Designing a minibinder for the FKBP-type PPIase domain of Borrelia hermsii trigger factor

Target sequence: GSIVRVDFVELDDSLSEILTTKRQDFVFTVGESNNYYGFDNDIIGMKKDEEKIIEKNYSADYKFSELANSFKRLKIIIKDIKKRDIP

Starting binder, 74 residues: MNIEKLSKEEKEKLKELKILLDKAENVGMEYGSALRQVEVFDSSEKAEKKAEKKKSELDETMGEILEKIKEVLQ

This is the structural model for those sequences.
Amino acid sequence: GSIVRVDFVELDDSLSEILTTKRQDFVFTVGESNNYYGFDNDIIGMKKDEEKIIEKNYSADYKFSELANSFKRLKIIIKDIKKRDIP
Amino acid sequence: MNIEKLSKEEKEKLKELKILLDKAENVGMEYGSALRQVEVFDSSEKAEKKAEKKKSELDETMGEILEKIKEVLQ
Repeated sequence: GSIVRVDFVELDDSLSEILTTKRQDFVFTVGESNNYYGFDNDIIGMKKDEEKIIEKNYSADYKFSELANSFKRLKIIIKDIKKRDIP
Repeated sequence: MNIEKLSKEEKEKLKELKILLDKAENVGMEYGSALRQVEVFDSSEKAEKKAEKKKSELDETMGEILEKIKEVLQ
């Protein structure tokens, strides 16, 4: 998958940023599930500088116990994309 | 070990260990992120130092886990 650099932050019910959750310049390969919130599939098709708000419900067995059985709203901004394969 | 027979204190120590294990996984993802930035986007000395700092944080967290395991096993 593509290698992306993203900013992300949780939003409260008023859609305000919960600053203690804010991360900037986080880099990962889409599809490797190497991020805390598991938003790989939610960003497929996004372009550089695009912003998206997603909502996720985490199951009781989610690997990070602080997220298990919770609902989270995230704002994600794509800062850069490096594509690896163009079939 | 039968988890149902653990004391309140022992259960609390295991919860603390789980928190440290979650922290280590998260810090490991941040270290991987820093390495990827050096590899793909920015190979500057600043980016490399960020990766080194994250490696040190991971090593420190692994040490904390080892110490917590020793406490649990006492």

The site on this trigger factor domain combines a strand surface (I3 to R5, R23 to T29, D80 and K82) with loops at S33 to Y36 and K63 to E66. The binder's first helix spans both: its K18, D22, E25 and M29 meet the loops, while its E30, S33, R36, Q37, V40 and F41 meet the strands. All structures and binding outcomes here are computer predictions, not measurements. Each variant is made from the baseline, the best design so far, and compared with it.

1. Problem: What is the expected binding outcome of M29->F? Solution: Probably slightly improved binding. Binder M29 lies against target N34, N35 and F64. Phenylalanine keeps these neighbors and adds target F26 and Y36, while binder E30 also reaches target F26. The ring plausibly fills this aromatic patch more fully than methionine. This variant becomes the baseline.

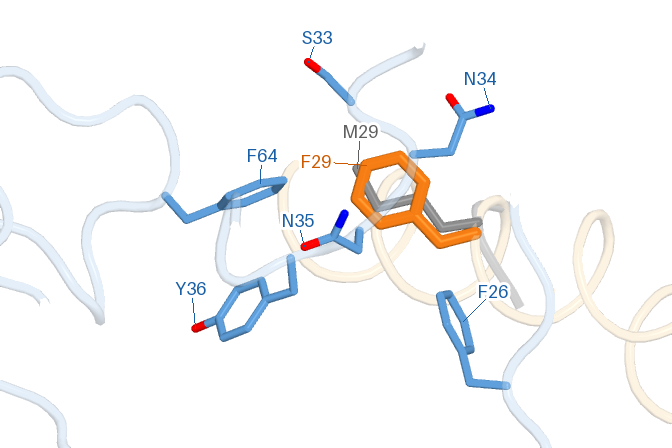
M29->F beside target F26, N34, N35, Y36 and F64, with the old side chain gray, the new one orange and target residues blue. Here and below, any dashes link polar atoms that lie close in one sampled model; only those that persist from model to model count as bonds in the text.

2. Problem: Should I prioritize D22->Y/E25->Y when choosing which binders to make? Solution: No, deprioritize it; predicted binding falls. Both acidic binder residues rest on target F64, and E25 forms a salt bridge with target K63. The variant cannot be placed reliably, so its contacts are unknown. Losing the charge pair or crowding the loop with rings could be responsible.

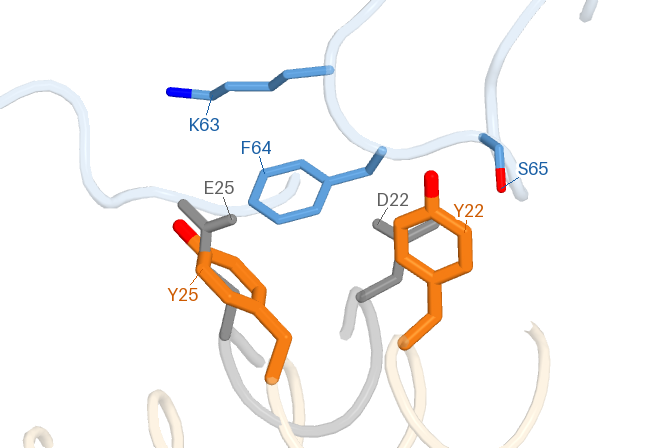
D22->Y/E25->Y with target K63, F64 and S65.

3. Problem: Does D22->L/V40->D/F41->Y bring about stronger binding than the baseline's? Solution: No, modelled binding weakens. In the baseline, binder D22 touches target F64, V40 touches target I3 and K82, and F41 nestles among target I3, V4, R5, V27, D80 and K82. No dependable arrangement emerges for the variant. Adding a charge and a hydroxyl may spoil nonpolar packing on the strands, though no single change can be blamed.

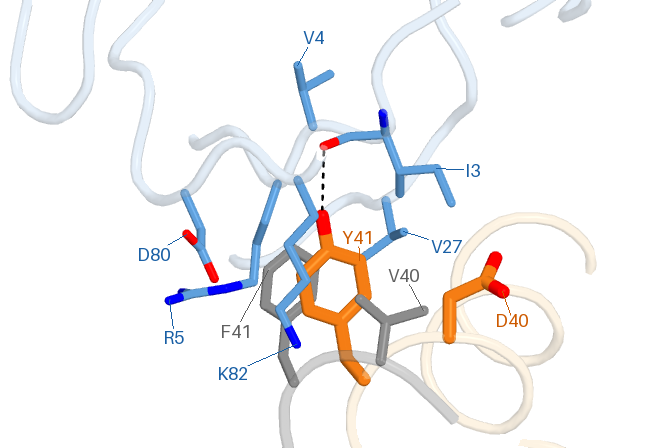
V40->D/F41->Y with target I3, V4, R5, V27, D80 and K82.

4. Problem: Would you expect A34->V/Q37->P/E39->A to help this binder engage the target? Solution: No, it is expected to hinder engagement severely. Of these binder residues, only Q37 has a consistent partner, target V27, and the variant's placement is uncertain. Proline is the natural suspect, since it lacks the backbone amide hydrogen a helix needs and could distort the binding face.

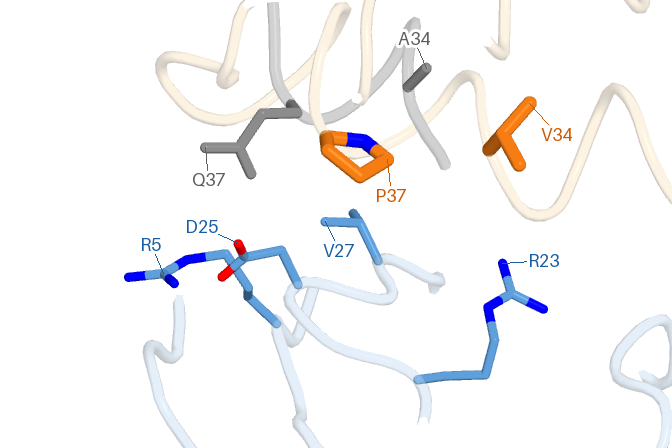
A34->V/Q37->P with target R5, R23, D25 and V27.

5. Problem: Would F29->L/R36->E be a step backward for this binder? Solution: Yes, predicted binding worsens slightly. Binder F29 occupies the aromatic patch, and R36 leans on target V27. The changes shrink the first side chain and reverse the charge of the second, but without a trustworthy structure for the variant, contacts cannot explain the small decline.

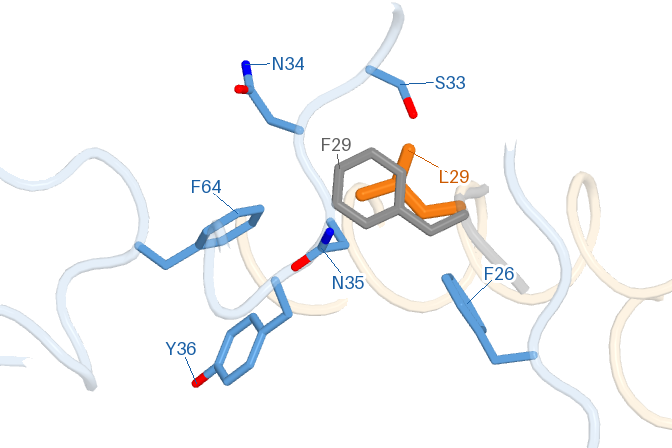
F29->L with target F26, N34, N35, Y36 and F64.

6. Problem: Does the L21->I/Q37->N/K70->E variant lose affinity for the target? Solution: No, predicted affinity is roughly preserved. The shorter amide at binder position 37 still reaches target V27, and positions 21 and 70 have no lasting contact before or after. Binder R36 gains contact with target I3 and a hydrogen bond to target T29, F41 reaches target I81, and E30 leaves target F26. These shifts bring no evident benefit, and the baseline stays.

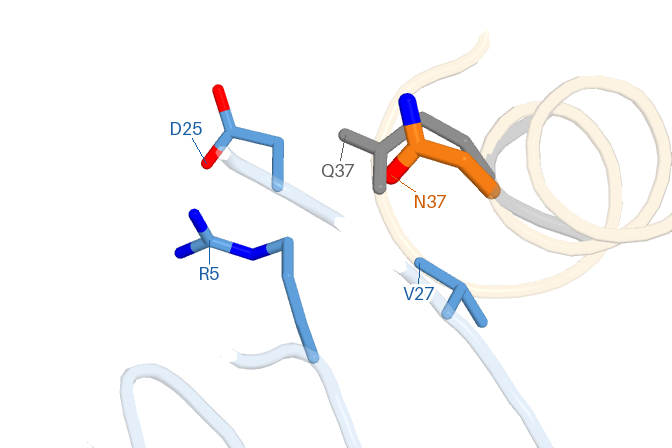
Q37->N with target R5, D25 and V27.

7. Problem: What is the expected binding outcome of F29->I/E39->I/E52->Q? Solution: Probably greatly diminished binding. Binder E39 and E52 have no regular target partners, which casts suspicion on position 29. Isoleucine branches next to the backbone and may fit poorly where the ring meets target N34, N35 and F64. This remains an inference, as the changes come together and the new binding geometry is unresolved.

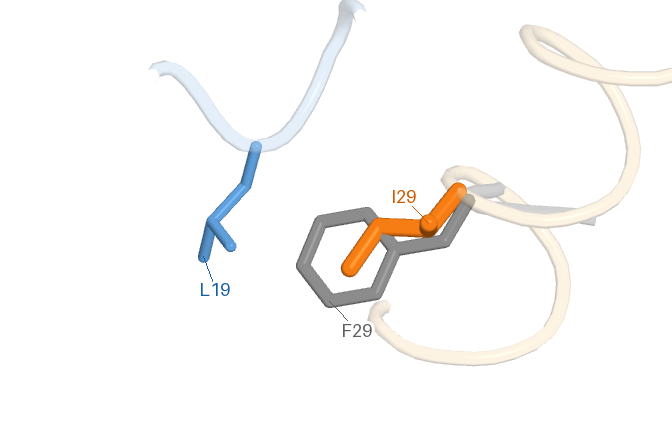
F29->I with target L19, the old binder laid onto the new pose.

8. Problem: Should I prioritize F29->L when choosing which binders to make? Solution: No particular reason; computed binding is about unchanged. Leucine retains target N34, N35 and F64 but gives up target F26 and Y36. Elsewhere, binder R36 hydrogen-bonds to target T29, the V40 backbone bonds to target K82, and D22 stops resting on target F64. A ring thus seems dispensable at position 29, and the dip in variant 5 may reflect R36->E in that setting. The baseline keeps F29.

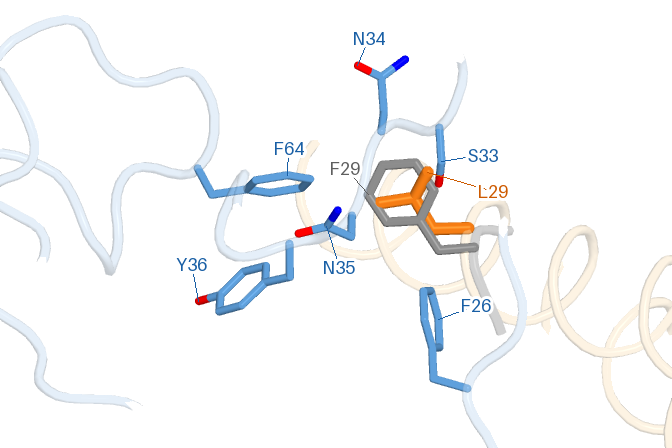
F29->L among target F26, N34, N35, Y36 and F64.

9. Problem: Does E9->S/F29->Q bring about stronger binding than the baseline's? Solution: No, binding is predicted to weaken. Binder E9 makes no sustained contact, whereas F29 sits against target aromatic rings. The variant's contacts cannot be assigned with confidence, but a polar amide probably suits that patch less well than phenylalanine or leucine.

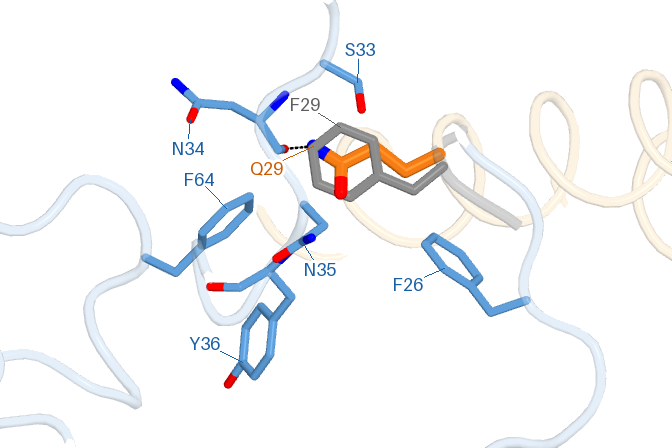
F29->Q with target F26, N34, N35, Y36 and F64.

10. Problem: Would you expect G32->Q/R36->E to help this binder engage the target? Solution: Yes, it is expected to help. Binder G32 has no steady partner, while Q32 just grazes target N34. Binder E36 rests on target V27 as the arginine does, and K50, on the second helix, gains a hydrogen bond to the backbone of target Q24. Replacing glycine may steady the first helix. Since R36->E also appears in the slightly poorer variant 5, it is not clearly helpful alone. Both changes enter the baseline.

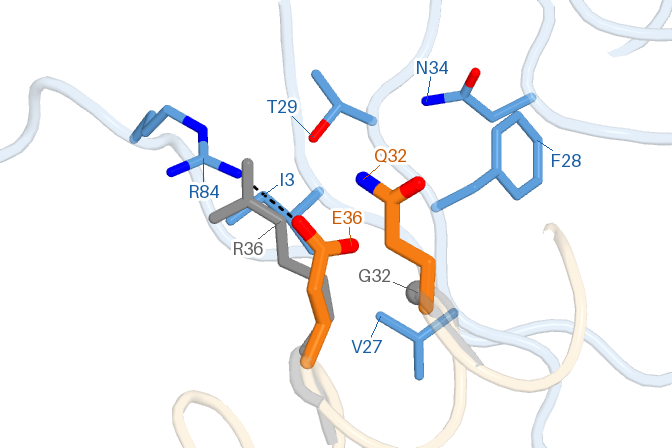
G32->Q/R36->E with target I3, V27, F28, T29 and N34.

11. Problem: Would F29->T be a step backward for this binder? Solution: Yes, modelled binding worsens sharply. In the current baseline, binder F29 contacts target N34, N35, Y36 and F64; with threonine, no convincing complex emerges. This lone change shows that the position matters. Threonine is small, polar and, like isoleucine, branched at the beta carbon, so it likely fills the patch badly.

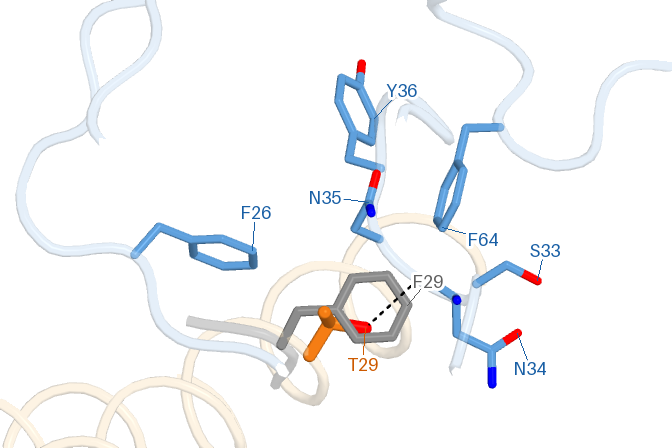
F29->T with target F26, N34, N35, Y36 and F64.

12. Problem: Does the K18->T/S33->F/E36->Y variant lose affinity for the target? Solution: Yes, much of the predicted affinity is lost. Binder K18 hydrogen-bonds to target S65 and the backbone of target K63. Binder S33 fits against target F26 and V27, bonding to the latter's backbone, and E36 also touches that valine. The variant has no reliable placement. Phenylalanine cannot make serine's side-chain bond and may be too bulky here, although the other changes could share the blame.

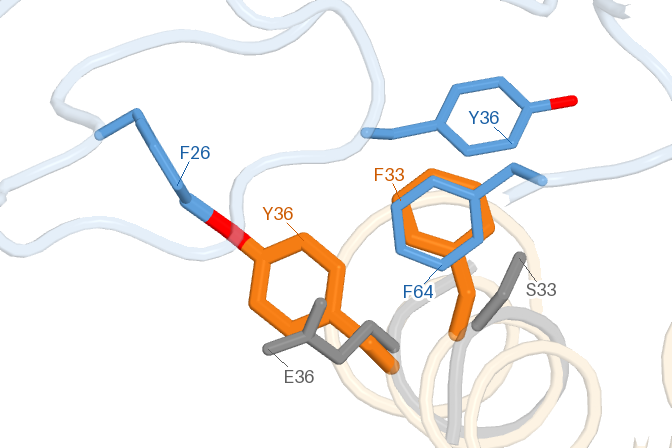
S33->F/E36->Y with target F26, Y36 and F64, the old binder laid onto the new pose.

13. Problem: What is the expected binding outcome of E12->A/I19->K/Q37->L? Solution: Probably improved binding. Where binder Q37 meets only target V27, leucine also lies against target D25, and its nonpolar side chain may suit the valine better. Binder position 19 only brushes target E66 either way, though lysine could add electrostatic attraction, and position 12 has no consistent contact. The credit cannot be divided, and all three changes join the baseline.

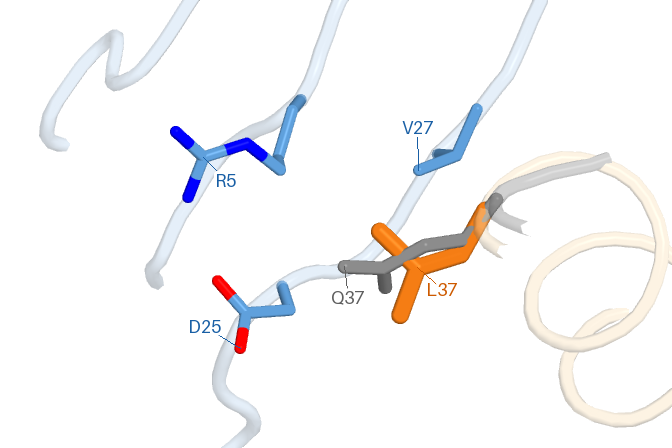
Q37->L with target R5, D25 and V27.

14. Problem: Should I prioritize N26->F/F29->M when choosing which binders to make? Solution: No, deprioritize it; computed binding falls. Binder position 26 touches target Y36 with either side chain, while methionine at 29 keeps target N34, N35 and F64 but loses Y36. Binder E30 stops packing against target R23, binder K54 is no longer near that like charge, and E25 gains packing against target K63. A ring at position 26 apparently does not substitute for one at 29.

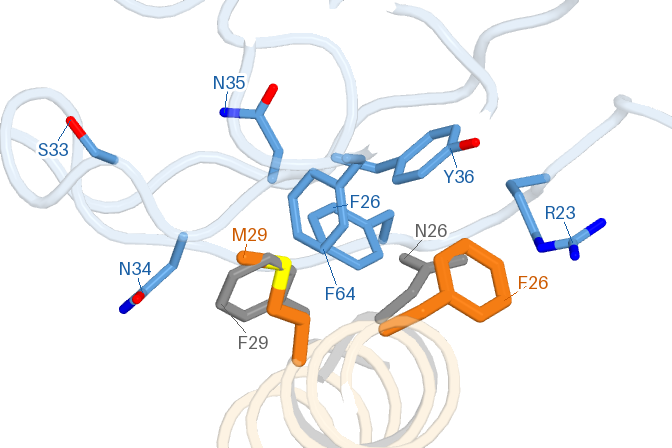
N26->F/F29->M with target R23, F26, N34, N35, Y36 and F64.

15. Problem: Does E45->D/S56->A/E67->A bring about stronger binding than the baseline's? Solution: No; predicted binding roughly matches it. These positions lie on the binder's second helix and hold no steady target contact in either form. Binder E25 gains packing against target K63, and K54 is no longer close to target R23, with no apparent net effect. The changes are not kept.

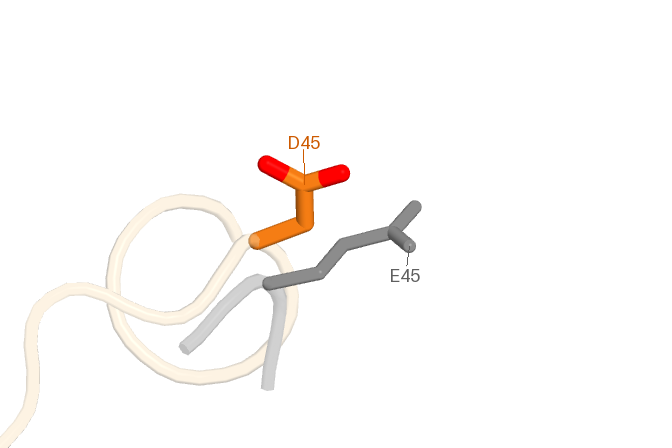
E45->D, with no target residue close enough to be drawn.

The best design overall is variant 13, which carries E12->A/I19->K/M29->F/G32->Q/R36->E/Q37->L. It is predicted to bind far better than the starting design, and its interface is modelled with moderate confidence.

Final sequence: MNIEKLSKEEKAKLKELKKLLDKAENVGFEYQSALELVEVFDSSEKAEKKAEKKKSELDETMGEILEKIKEVLQ

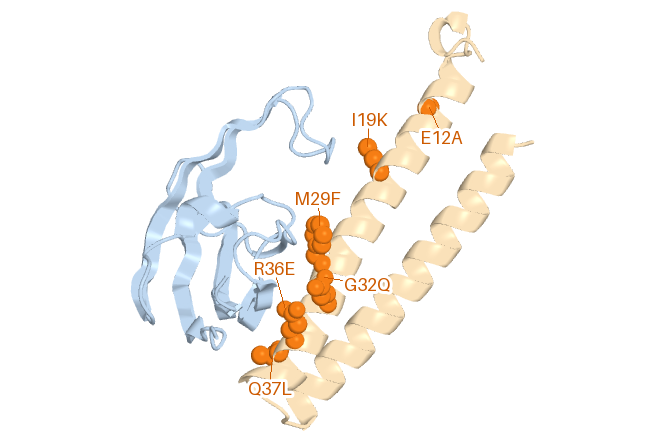
The whole final complex, with the target pale blue, the binder pale orange and side chains that differ from the start as orange spheres.

The predictions favor a continuous helix with hydrophobic anchors on both the target's loops and its strands. At binder position 29, facing target N34, N35, Y36 and F64, they favor phenylalanine, with leucine about equal and methionine slightly behind. On the strands, the best design sets L37 against target D25 and V27, and V40 and F41 around target I3 and K82. Glutamine at 32 and glutamate at 36 are favored as a pair.

Polar binder residues complete the modelled interface: K18 and D22 hydrogen-bond to the target's K63 to S65 loop, E25 and E30 form salt bridges with target K63 and R23 respectively, and the small S33 and the second helix's K50 bond to the backbones of target V27 and Q24.

The clearest thing to avoid is threonine at binder position 29. On evidence from combined changes, the predictions also disfavor isoleucine or glutamine there, proline at 37, tyrosines at 22 and 25, bulky rings at 33 and 36, and added polarity at 40 and 41.